Side-chain requirements of an antibody Fv against a PqqD family chaperone

The site on the lasso peptide biosynthesis PqqD family chaperone of Micromonospora ureilytica poses a mixed chemical problem. A binder must cover aromatic and aliphatic side chains where strands meet helices, while satisfying exposed backbone groups and accommodating several arginines. Both the structures and the effects of each swap are inferred by computation, not measured.

Target: MTLSLRRDVVLNEVDDGLVLLDERTGRYWHLNGTAEQMLRELLAGHSPAETAHRLTAVPANDAPVDDEFRNRVTADVQAFVDGLVRAKLVTT

Starting Fv: VH: EVQLVESGGGLVQPGGSLRLSCATSGFTSSLDEDSWVRQAPGKGLVWIGEVLAGNALYNYTPSLKDQFTISRDNAKNTLYLQMNSLRAEDTAVYYCTREIVIERGGEEEIIQYWGQGTLVTVSS VL: DIQMTQSPSSLSASVGDRVTITCRASQDVEDDLNWYQQKPGKAPKLLIYYADKLASGVPSRFSGSGSGTDFTFTISSLQPEDIATYYCQQGLLGSRTFGQGTKLEIK

Folding the sequences together gives this model.
């Protein structure tokens, strides 16, 4: 799957993180830190599964990182993609 | 059936802060759009902002963005509105809303749910 | 910024009358225009979305029309329970913007 921004949507870096601007409508969308990481990986051409692996490459302290946990993170990344499509910010 | 219940309203002094909560009964989808809307006594409706894609994407009325922060805890099915540096003109009933979009055959059906509101009074 | 202007600001009508309310956007909002009913002491309720689509469970006496900048909301035969304030709202440009409202009373 290849994800790209829709034609009139631009990515702006600001002091507080990442913003998606829809230049046709003037709408701004602020991303939280996890969403910023997911979007950068997806725009670089990584699949949701690859994105999930990259997001979990450094285990959180005592928490094990196994296939079940990564499958759940993959589902979260896919849900994020679905939301971006619903908001008309990206194409797949 | 989806129900939304606001809480956390009350009396606060000018310059103060308050956090409103909106508890949702029912399930949450990444396709749902959650919003806050306010209405000053005897006045019209003012949209504050929304969260989309669960808790990932946030949009605000620009004049309110510095004062208000929306957040969502997906595990608790709860939407929050953090209000800072409150002034008398922020006195209003605050509503949370949820918009669900159902796509059928290239057409969209919109279903909206509204809470009953919580009153915030900013007064000396 | 998008301005949404409703006309009239208030009106009185009799049961059975046809009621028409207009909403004008300062810029083209395509068909992304909603109509809401708010009864005294209650939260708003969505009646019409995408200018002319009736929300689920809403009586068929309510209808909407228009596109671009000029929109019309109609109650074909006014009922006593229709006492409310009605709002239009655009959802296309910038933030979602409400009109100032139209207060409807029964004579």
């Amino acid at each position: 799957m290849t994800l790209s921004l829709r034609r009139d949507v631009v990515l702006n870096e600001v002091d507080d993180g990442l913003v998606l601007l829809d230049e046709r409508t003037g709408r701004y969308w602020h991303l939280n830190g996890t969403a910023e990481q997911m979007l950068r990986e997806l725009l670089a051409g990584h699949s949701p599964a690859e994105t999930a692996h990259r997001l979990t490459a450094v285990p959180a302290n005592d928490a094990p990182v196994d296939d079940e946990f990564r499958n759940r993170v993959t589902a979260d990344v896919q849900a994020f993609v679905d939301g971006l499509v619903r908001a008309k910010l990206v194409t797949t | 059936e989806v129900q939304l219940v606001e809480s956390g309203g009350g009396l606060v002094q000018p310059g103060g802060s308050l956090r409103l909560s909106c508890a949702t009964s029912g399930f949450t989808s990444s396709l749902d759009e959650d919003s806050w809307v306010r209405q000053a006594p005897g006045k019209g409706l003012v949209w504050i902002g929304e969260v989309l894609a669960g808790n990932a994407l946030y949009n605000y009325t620009p004049s309110l963005k510095d004062q208000f922060t929306i957040s969502r805890d997906n595990a608790k099915n709860t939407l929050y509105l953090q209000m800072n540096s409150l002034r008398a003109e922020d006195t209003a009933v605050y509503y949370c809303t949820r918009e669900i979009v159902i796509e059928r055959g290239g057409e969209e059906e919109i279903i909206q749910y509204w809470g009953q509101g919580t009153l915030v009074t900013v007064s000396s | 910024d998008i301005q949404m202007t409703q006309s009239p600001s208030s009106l009185s009508a009799s049961v059975g009358d046809r009621v028409t309310i207009t909403c004008r956007a300062s810029q083209d909002v395509e068909d992304d225009l909603n109509w809401y009913q708010q009864k005294p002491g209650k939260a708003p309720k969505l009646l019409i979305y995408y200018a002319d689509k009736l929300a689920s469970g809403v009586p068929s006496r309510f209808s909407g029309s228009g596109s671009g900048t000029d929109f019309t909301f109609t109650i074909s035969s006014l009922q006593p329970e229709d006492i409310a304030t009605y709002y239009c709202q655009q959802g296309l440009l910038g933030s979602r913007t409400f009109g100032q409202g139209t207060k409807l009373e029964i004579k």

Numbering is sequential along each chain. Binder residues are marked heavy or light, and unmarked residues belong to the target. Each mutant is made from and compared with the reference, the best design so far, initially the starting Fv.

(1) Heavy p.Asn55Gln is predicted to weaken binding. The original residue hydrogen-bonds through its backbone to Asn32, whereas glutamine holds no steady contact. Neighbouring heavy Ala56 also loses its backbone bond to Asn32, suggesting that one extra methylene disturbs this stretch of CDR-H2.

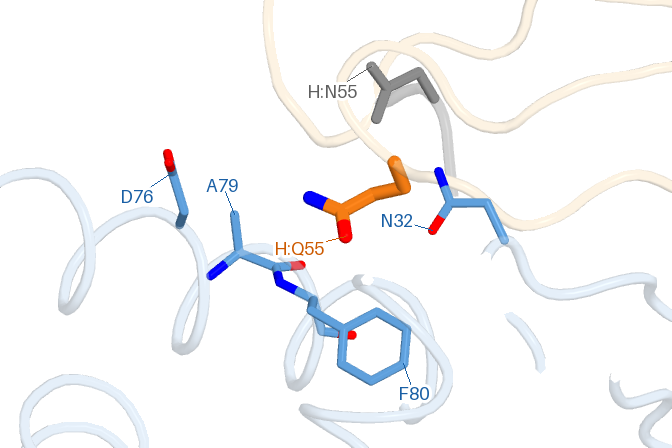
Heavy p.Asn55Gln, with the old side chain in gray, the new in orange, and target Asn32, Asp76, Ala79 and Phe80 in blue. In every panel, a dashed line is a polar contact in that particular model; the text counts only contacts that most of the models share.

(2) Heavy p.Ser30Gly and p.Asn55Ser, with light p.Leu93Phe, give a large predicted loss. Heavy position 30 gives up a glancing contact with Ala79, but the new serine keeps the backbone bond to Asn32 and phenylalanine still rests on Thr25. These small differences do not explain the outcome.

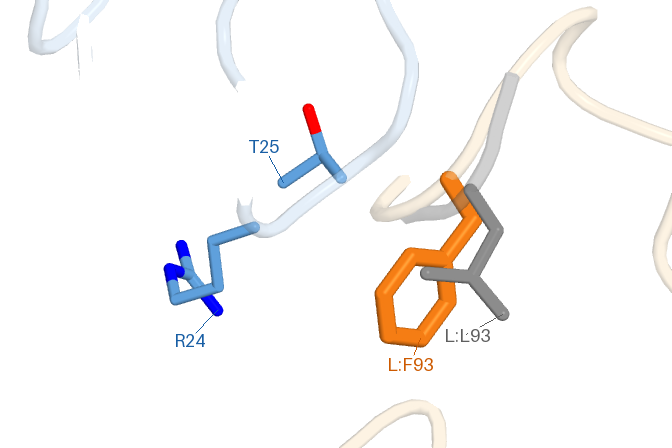
Light p.Leu93Phe beside target Arg24 and Thr25.

(3) Heavy p.Leu57Asn with p.Asn59Gln is computed to be strongly unfavorable. In the reference, the leucine lies against Trp29, Leu31 and Leu84, and the asparagine against Trp29. The mutant cannot be placed reliably. A polar amide plausibly suits the leucine's hydrophobic patch poorly, although neither swap is isolated.

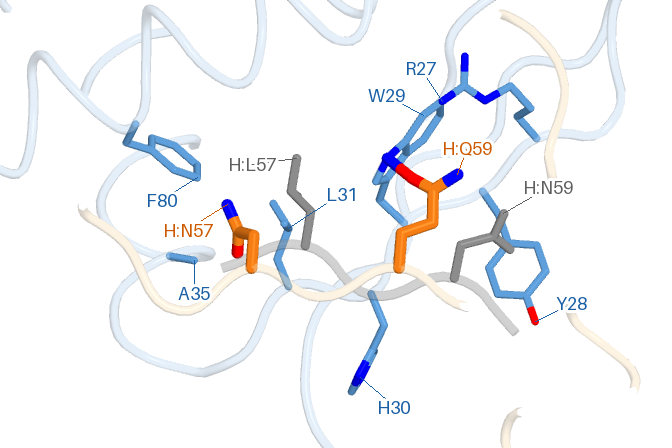
Heavy p.Leu57Asn and p.Asn59Gln, with target Arg27 to Leu31, Ala35 and Phe80.

(4) With heavy p.Ser30Lys, p.Leu52Gly and p.Asn59Asp, the Fv is far less likely to bind, by the model. No dependable arrangement emerges. Glycine removes the side chain that covered Trp29 and Ala87, and aspartate brings charge to another Trp29 contact. Either could be costly, as could the lysine.

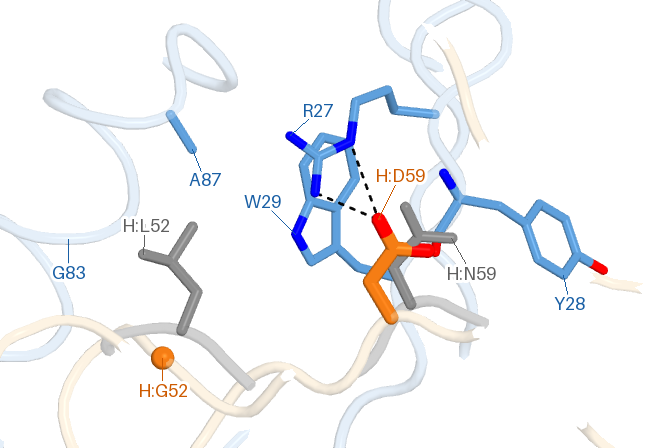
Heavy p.Asn59Asp and p.Leu52Gly, with target Arg27, Trp29 and Ala87.

(5) Heavy p.Tyr58Ser, with light p.Leu93Phe and p.Arg96Phe, leaves predicted binding about the same. Serine preserves the backbone pairing with His30, and light Phe93 stays on Thr25. Light Phe96 replaces a like-charge approach to Arg27 with packing, but light Gly94 loses its bond to that arginine. The effects may cancel, and the reference is retained.

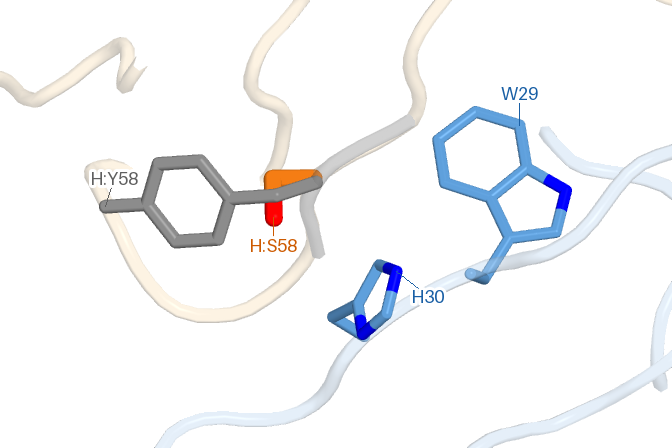
Heavy p.Tyr58Ser beside target Trp29 and His30.

(6) For heavy p.Glu50Ser with p.Leu57Ile, the predicted effect is strongly negative. Both positions still meet Trp29, and isoleucine even adds Phe80. Elsewhere, heavy Lys65 leaves His30, light Gly91 loses its bond to Arg27, and light Leu93 leaves Thr25. Removing an acid or moving a branch point may unsettle the wider fit.

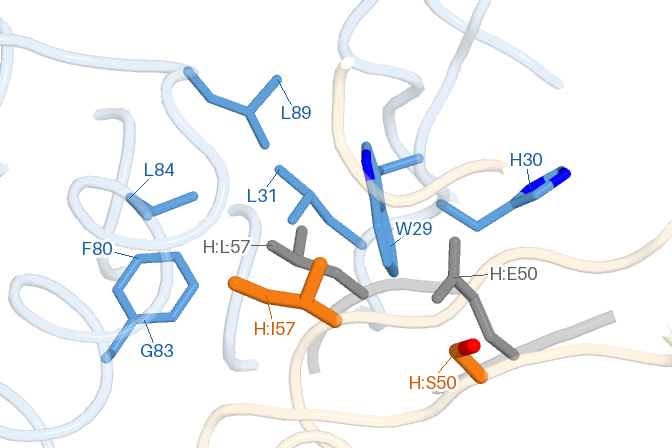
Heavy p.Leu57Ile and p.Glu50Ser, with target Trp29, Leu31, Phe80 and Leu84.

(7) Heavy p.Leu57Val and p.Val101Gln, with light p.Leu93Trp, are predicted to weaken binding greatly. Glutamine gains a hydrogen bond to Arg86 and tryptophan reaches Arg24, but the shorter valine loses Leu31 and Leu84. Heavy Glu50 and heavy Leu52 also part from Trp29. The peripheral additions apparently cannot repay lost central packing.

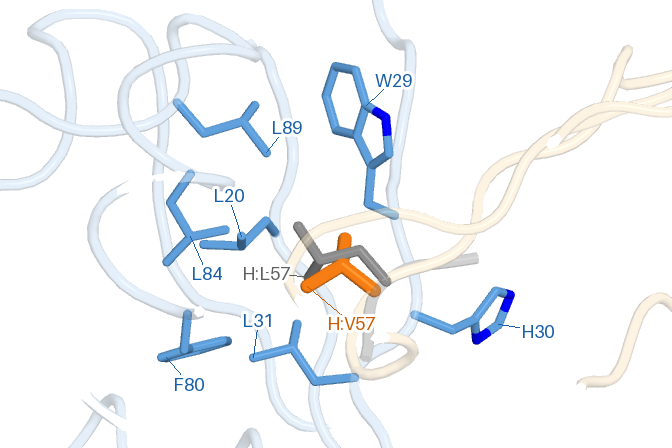
Heavy p.Leu57Val among target Trp29, Leu31, Phe80 and Leu84.

(8) Heavy p.Glu50Val with p.Asn59Trp produces a large predicted loss. Valine abandons Trp29, while the new indole spans Arg27 and Trp29. CDR-L3 loses hydrogen bonds to Arg27 and Thr25, along with some Thr25 packing, perhaps through crowding or the missing negative charge.

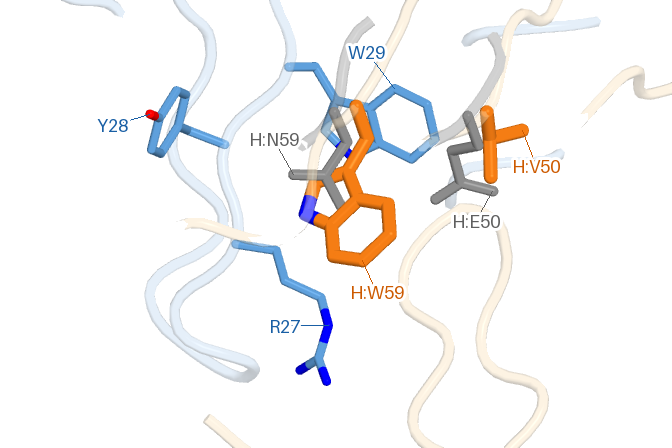
Heavy p.Asn59Trp and p.Glu50Val beside target Arg27, Tyr28 and Trp29.

(9) Heavy p.Tyr58Thr is computed to be unfavorable. The backbone pairing with His30 persists, so the contacts offer no explanation.

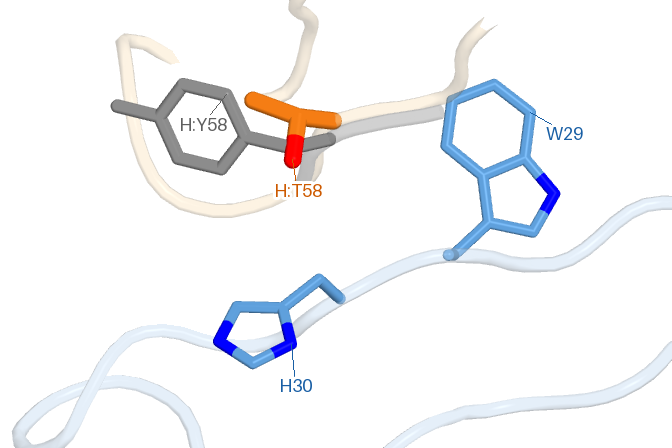
Heavy p.Tyr58Thr beside target Trp29 and His30.

(10) Heavy p.Asn55Gly with p.Tyr58Ser is predicted to strengthen binding, and this mutant becomes the reference. Both positions keep their backbone bonds, to Asn32 and His30 respectively. No new contact accounts for the gain. Glycine may let the loop adopt its bound shape with less strain, but its contribution cannot be separated from that of serine.

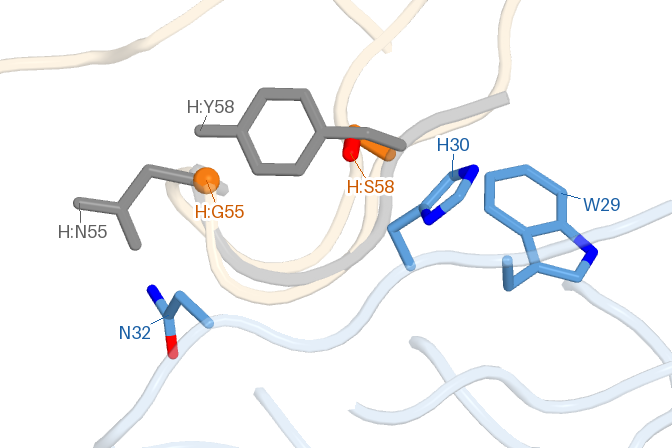
Heavy p.Tyr58Ser and p.Asn55Gly, with target Trp29, His30 and Asn32.

(11) Heavy p.Glu33Ala yields a predicted gain and is carried forward. The glutamate, salt-bridged to Arg86 in the starting Fv, has no stable partner in the current reference, and alanine only grazes Arg86. Nearby, heavy Ser30 gains a hydrogen bond to Asp82, while Arg86 gains a backbone bond from heavy Leu31 and packing from heavy Leu52. Trimming an idle charged group may let its neighbours settle closer.

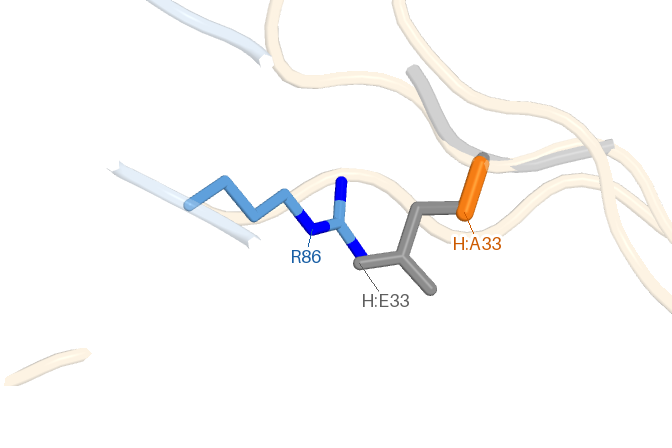
Heavy p.Glu33Ala beside target Arg86.

(12) Heavy p.Leu52Phe and p.Gly55Arg, with light p.Glu30Leu, make the Fv much less likely to bind, by the model. Its placement becomes uncertain. The swaps enlarge the residue that fitted Trp29, Arg86 and Ala87, replace a glycine near Asn32, and remove the salt-bridge partner of Arg24. Both bulk and a more positive charge could contribute.

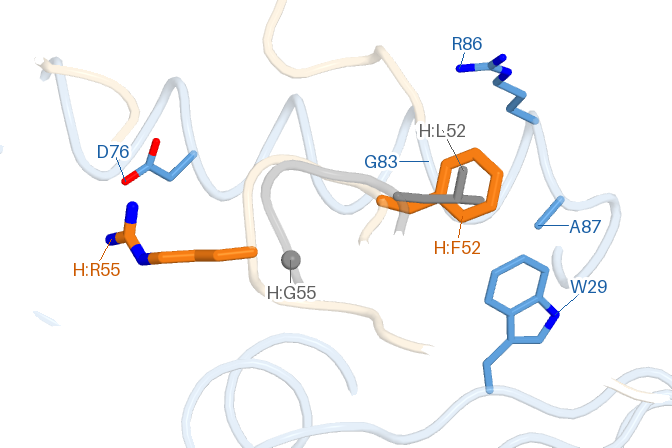
Heavy p.Leu52Phe and p.Gly55Arg, with target Trp29, Asp76, Arg86 and Ala87.

(13) Heavy p.Asn59Ser with light p.Ser95Pro is computed to be roughly neutral and is not retained. Like asparagine, serine contacts Trp29 and bonds to the Tyr28 backbone, and it adds packing against Arg27. Proline forfeits a backbone bond to Arg27, possibly offsetting that addition.

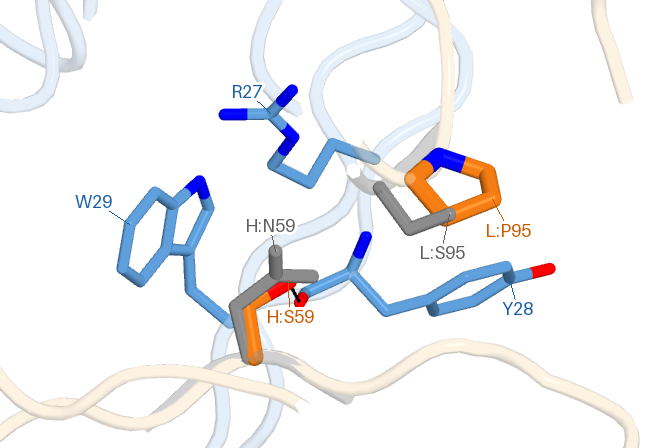
Heavy p.Asn59Ser and light p.Ser95Pro beside target Arg27, Tyr28 and Trp29.

(14) The predicted effect of heavy p.Leu57Gln with p.Asn59Tyr is strongly negative, and no trustworthy complex results. The reference leucine touches Trp29, Leu31, Phe80, Gly83 and Leu84, a setting probably ill suited to an amide, as in mutant 3. Tyrosine may also be too large to reproduce the asparagine's bond to Tyr28.

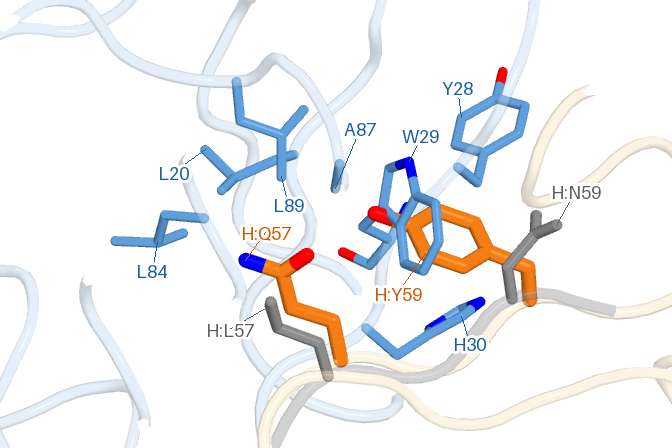
Heavy p.Leu57Gln and p.Asn59Tyr laid onto the reference pose, with target Tyr28, Trp29 and Leu84.

(15) Light p.Leu92Tyr with p.Ser95Val is computed to be highly unfavorable. Both positions lose backbone bonds to Arg27 and merely brush Thr25 and Tyr28, respectively. The Fv shifts, and CDR-H1 loses its bonds to Asp82 and Arg86, suggesting that CDR-L3 helps position the heavy chain too.

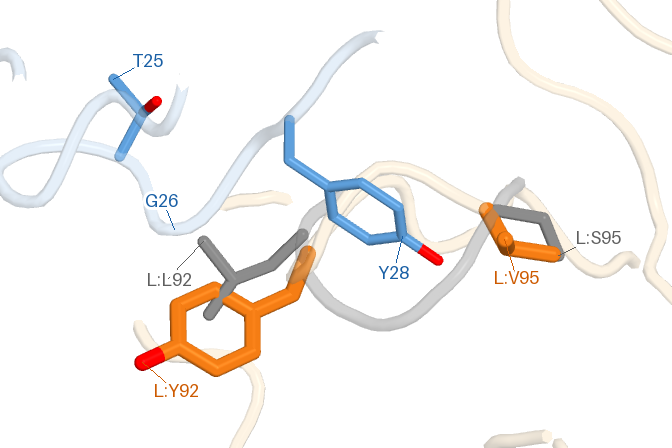
Light p.Leu92Tyr and p.Ser95Val, with the reference laid onto the mutant's pose beside target Thr25, Gly26 and Tyr28.

(16) Heavy p.Leu52Phe with p.Ala53Gln brings a large predicted loss. Phenylalanine meets Gly83 in place of Trp29, Arg86 and Ala87, while glutamine skims the helix just as alanine did. Heavy Ser30 loses Ala79 and Asp82, and heavy Ala56 loses Phe80. The added bulk seems to spoil the fit against the helix.

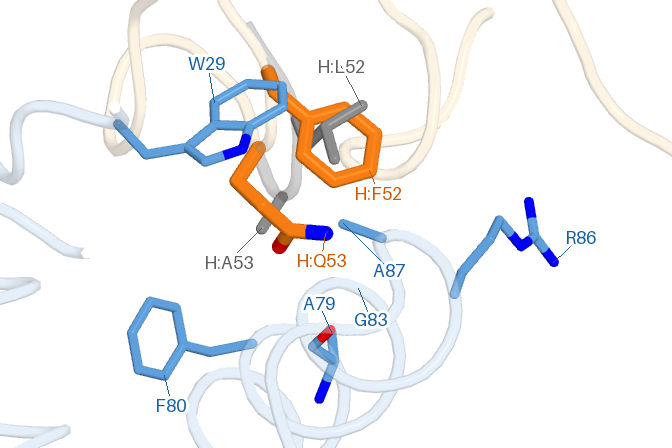
Heavy p.Leu52Phe and p.Ala53Gln, with target Trp29, Phe80, Gly83, Arg86 and Ala87.

(17) Heavy p.Ala53Gly, p.Ala56Leu and p.Val101Leu are predicted to strengthen binding, and all are kept. Heavy Leu56 retains the Asn32 backbone pairing and Phe80 contact while reaching Ala35 and Met38. Heavy Leu101 lies against Arg86, which valine only grazed, and glycine still skims the helix. Heavy Gly55 and heavy Ser58 gain bonds to Asn32. Fuller hydrophobic coverage is a plausible cause, though no single swap can be credited.

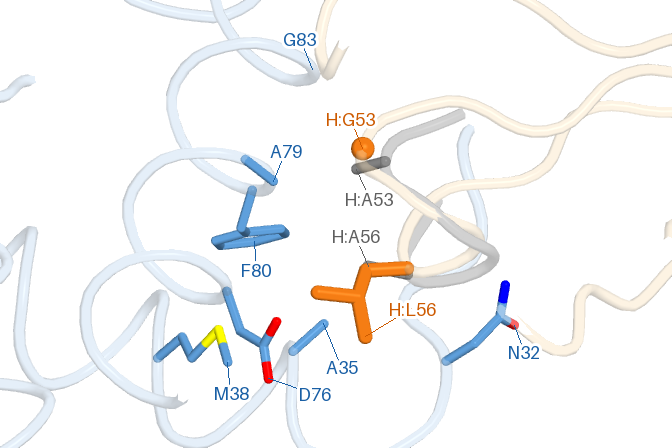
Heavy p.Ala56Leu and p.Ala53Gly, with target Asn32, Ala35, Met38 and Phe80.

Mutant 17 is the best design overall, with a confidently modelled interface and a large predicted gain over the start. It carries heavy p.Glu33Ala, p.Ala53Gly, p.Asn55Gly, p.Ala56Leu, p.Tyr58Ser and p.Val101Leu, with an unchanged light chain.

Final Fv: VH: EVQLVESGGGLVQPGGSLRLSCATSGFTSSLDADSWVRQAPGKGLVWIGEVLGGGLLSNYTPSLKDQFTISRDNAKNTLYLQMNSLRAEDTAVYYCTREILIERGGEEEIIQYWGQGTLVTVSS VL: DIQMTQSPSSLSASVGDRVTITCRASQDVEDDLNWYQQKPGKAPKLLIYYADKLASGVPSRFSGSGSGTDFTFTISSLQPEDIATYYCQQGLLGSRTFGQGTKLEIK

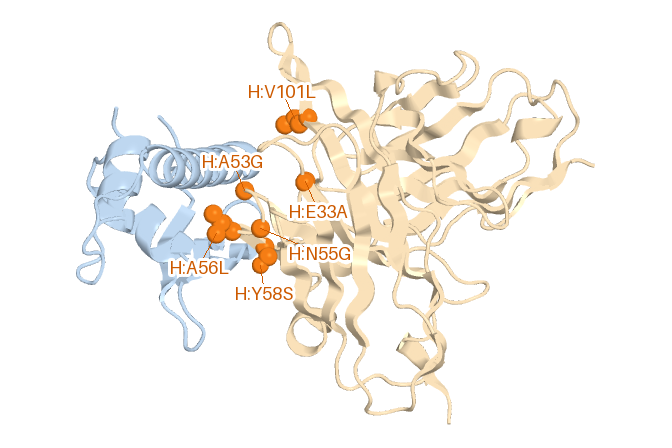
The final complex, with the target in pale blue, the binder in pale orange, and side chains that differ from the start as orange spheres.

The predictions favor an interface centred on CDR-H2, with leucines at heavy 52, 56 and 57 covering Trp29, Phe80 and the adjoining helices. Around them they favor small residues: alanine at heavy 33, glycine at heavy 53 and 55, and serine at heavy 58, with the CDR-H2 backbone bonded to His30 and Asn32. A compact, neutral, polar residue suits heavy 59. In the final model, light Glu30, heavy Glu50 and heavy Glu99 pair with Arg24, Arg27 and Arg86, respectively, while heavy Leu101 flanks Arg86 and the CDR-L3 backbone holds Thr25 and Arg27.

The predictions disfavor glutamine at heavy 55 and threonine at heavy 58. Less certainly, because the evidence comes from combined swaps, they also argue against polar or beta-branched residues at heavy 57, glycine or phenylalanine at heavy 52, aromatics at heavy 59, enlarging light 92 and 95 together, and removing the acids at heavy 50 or light 30.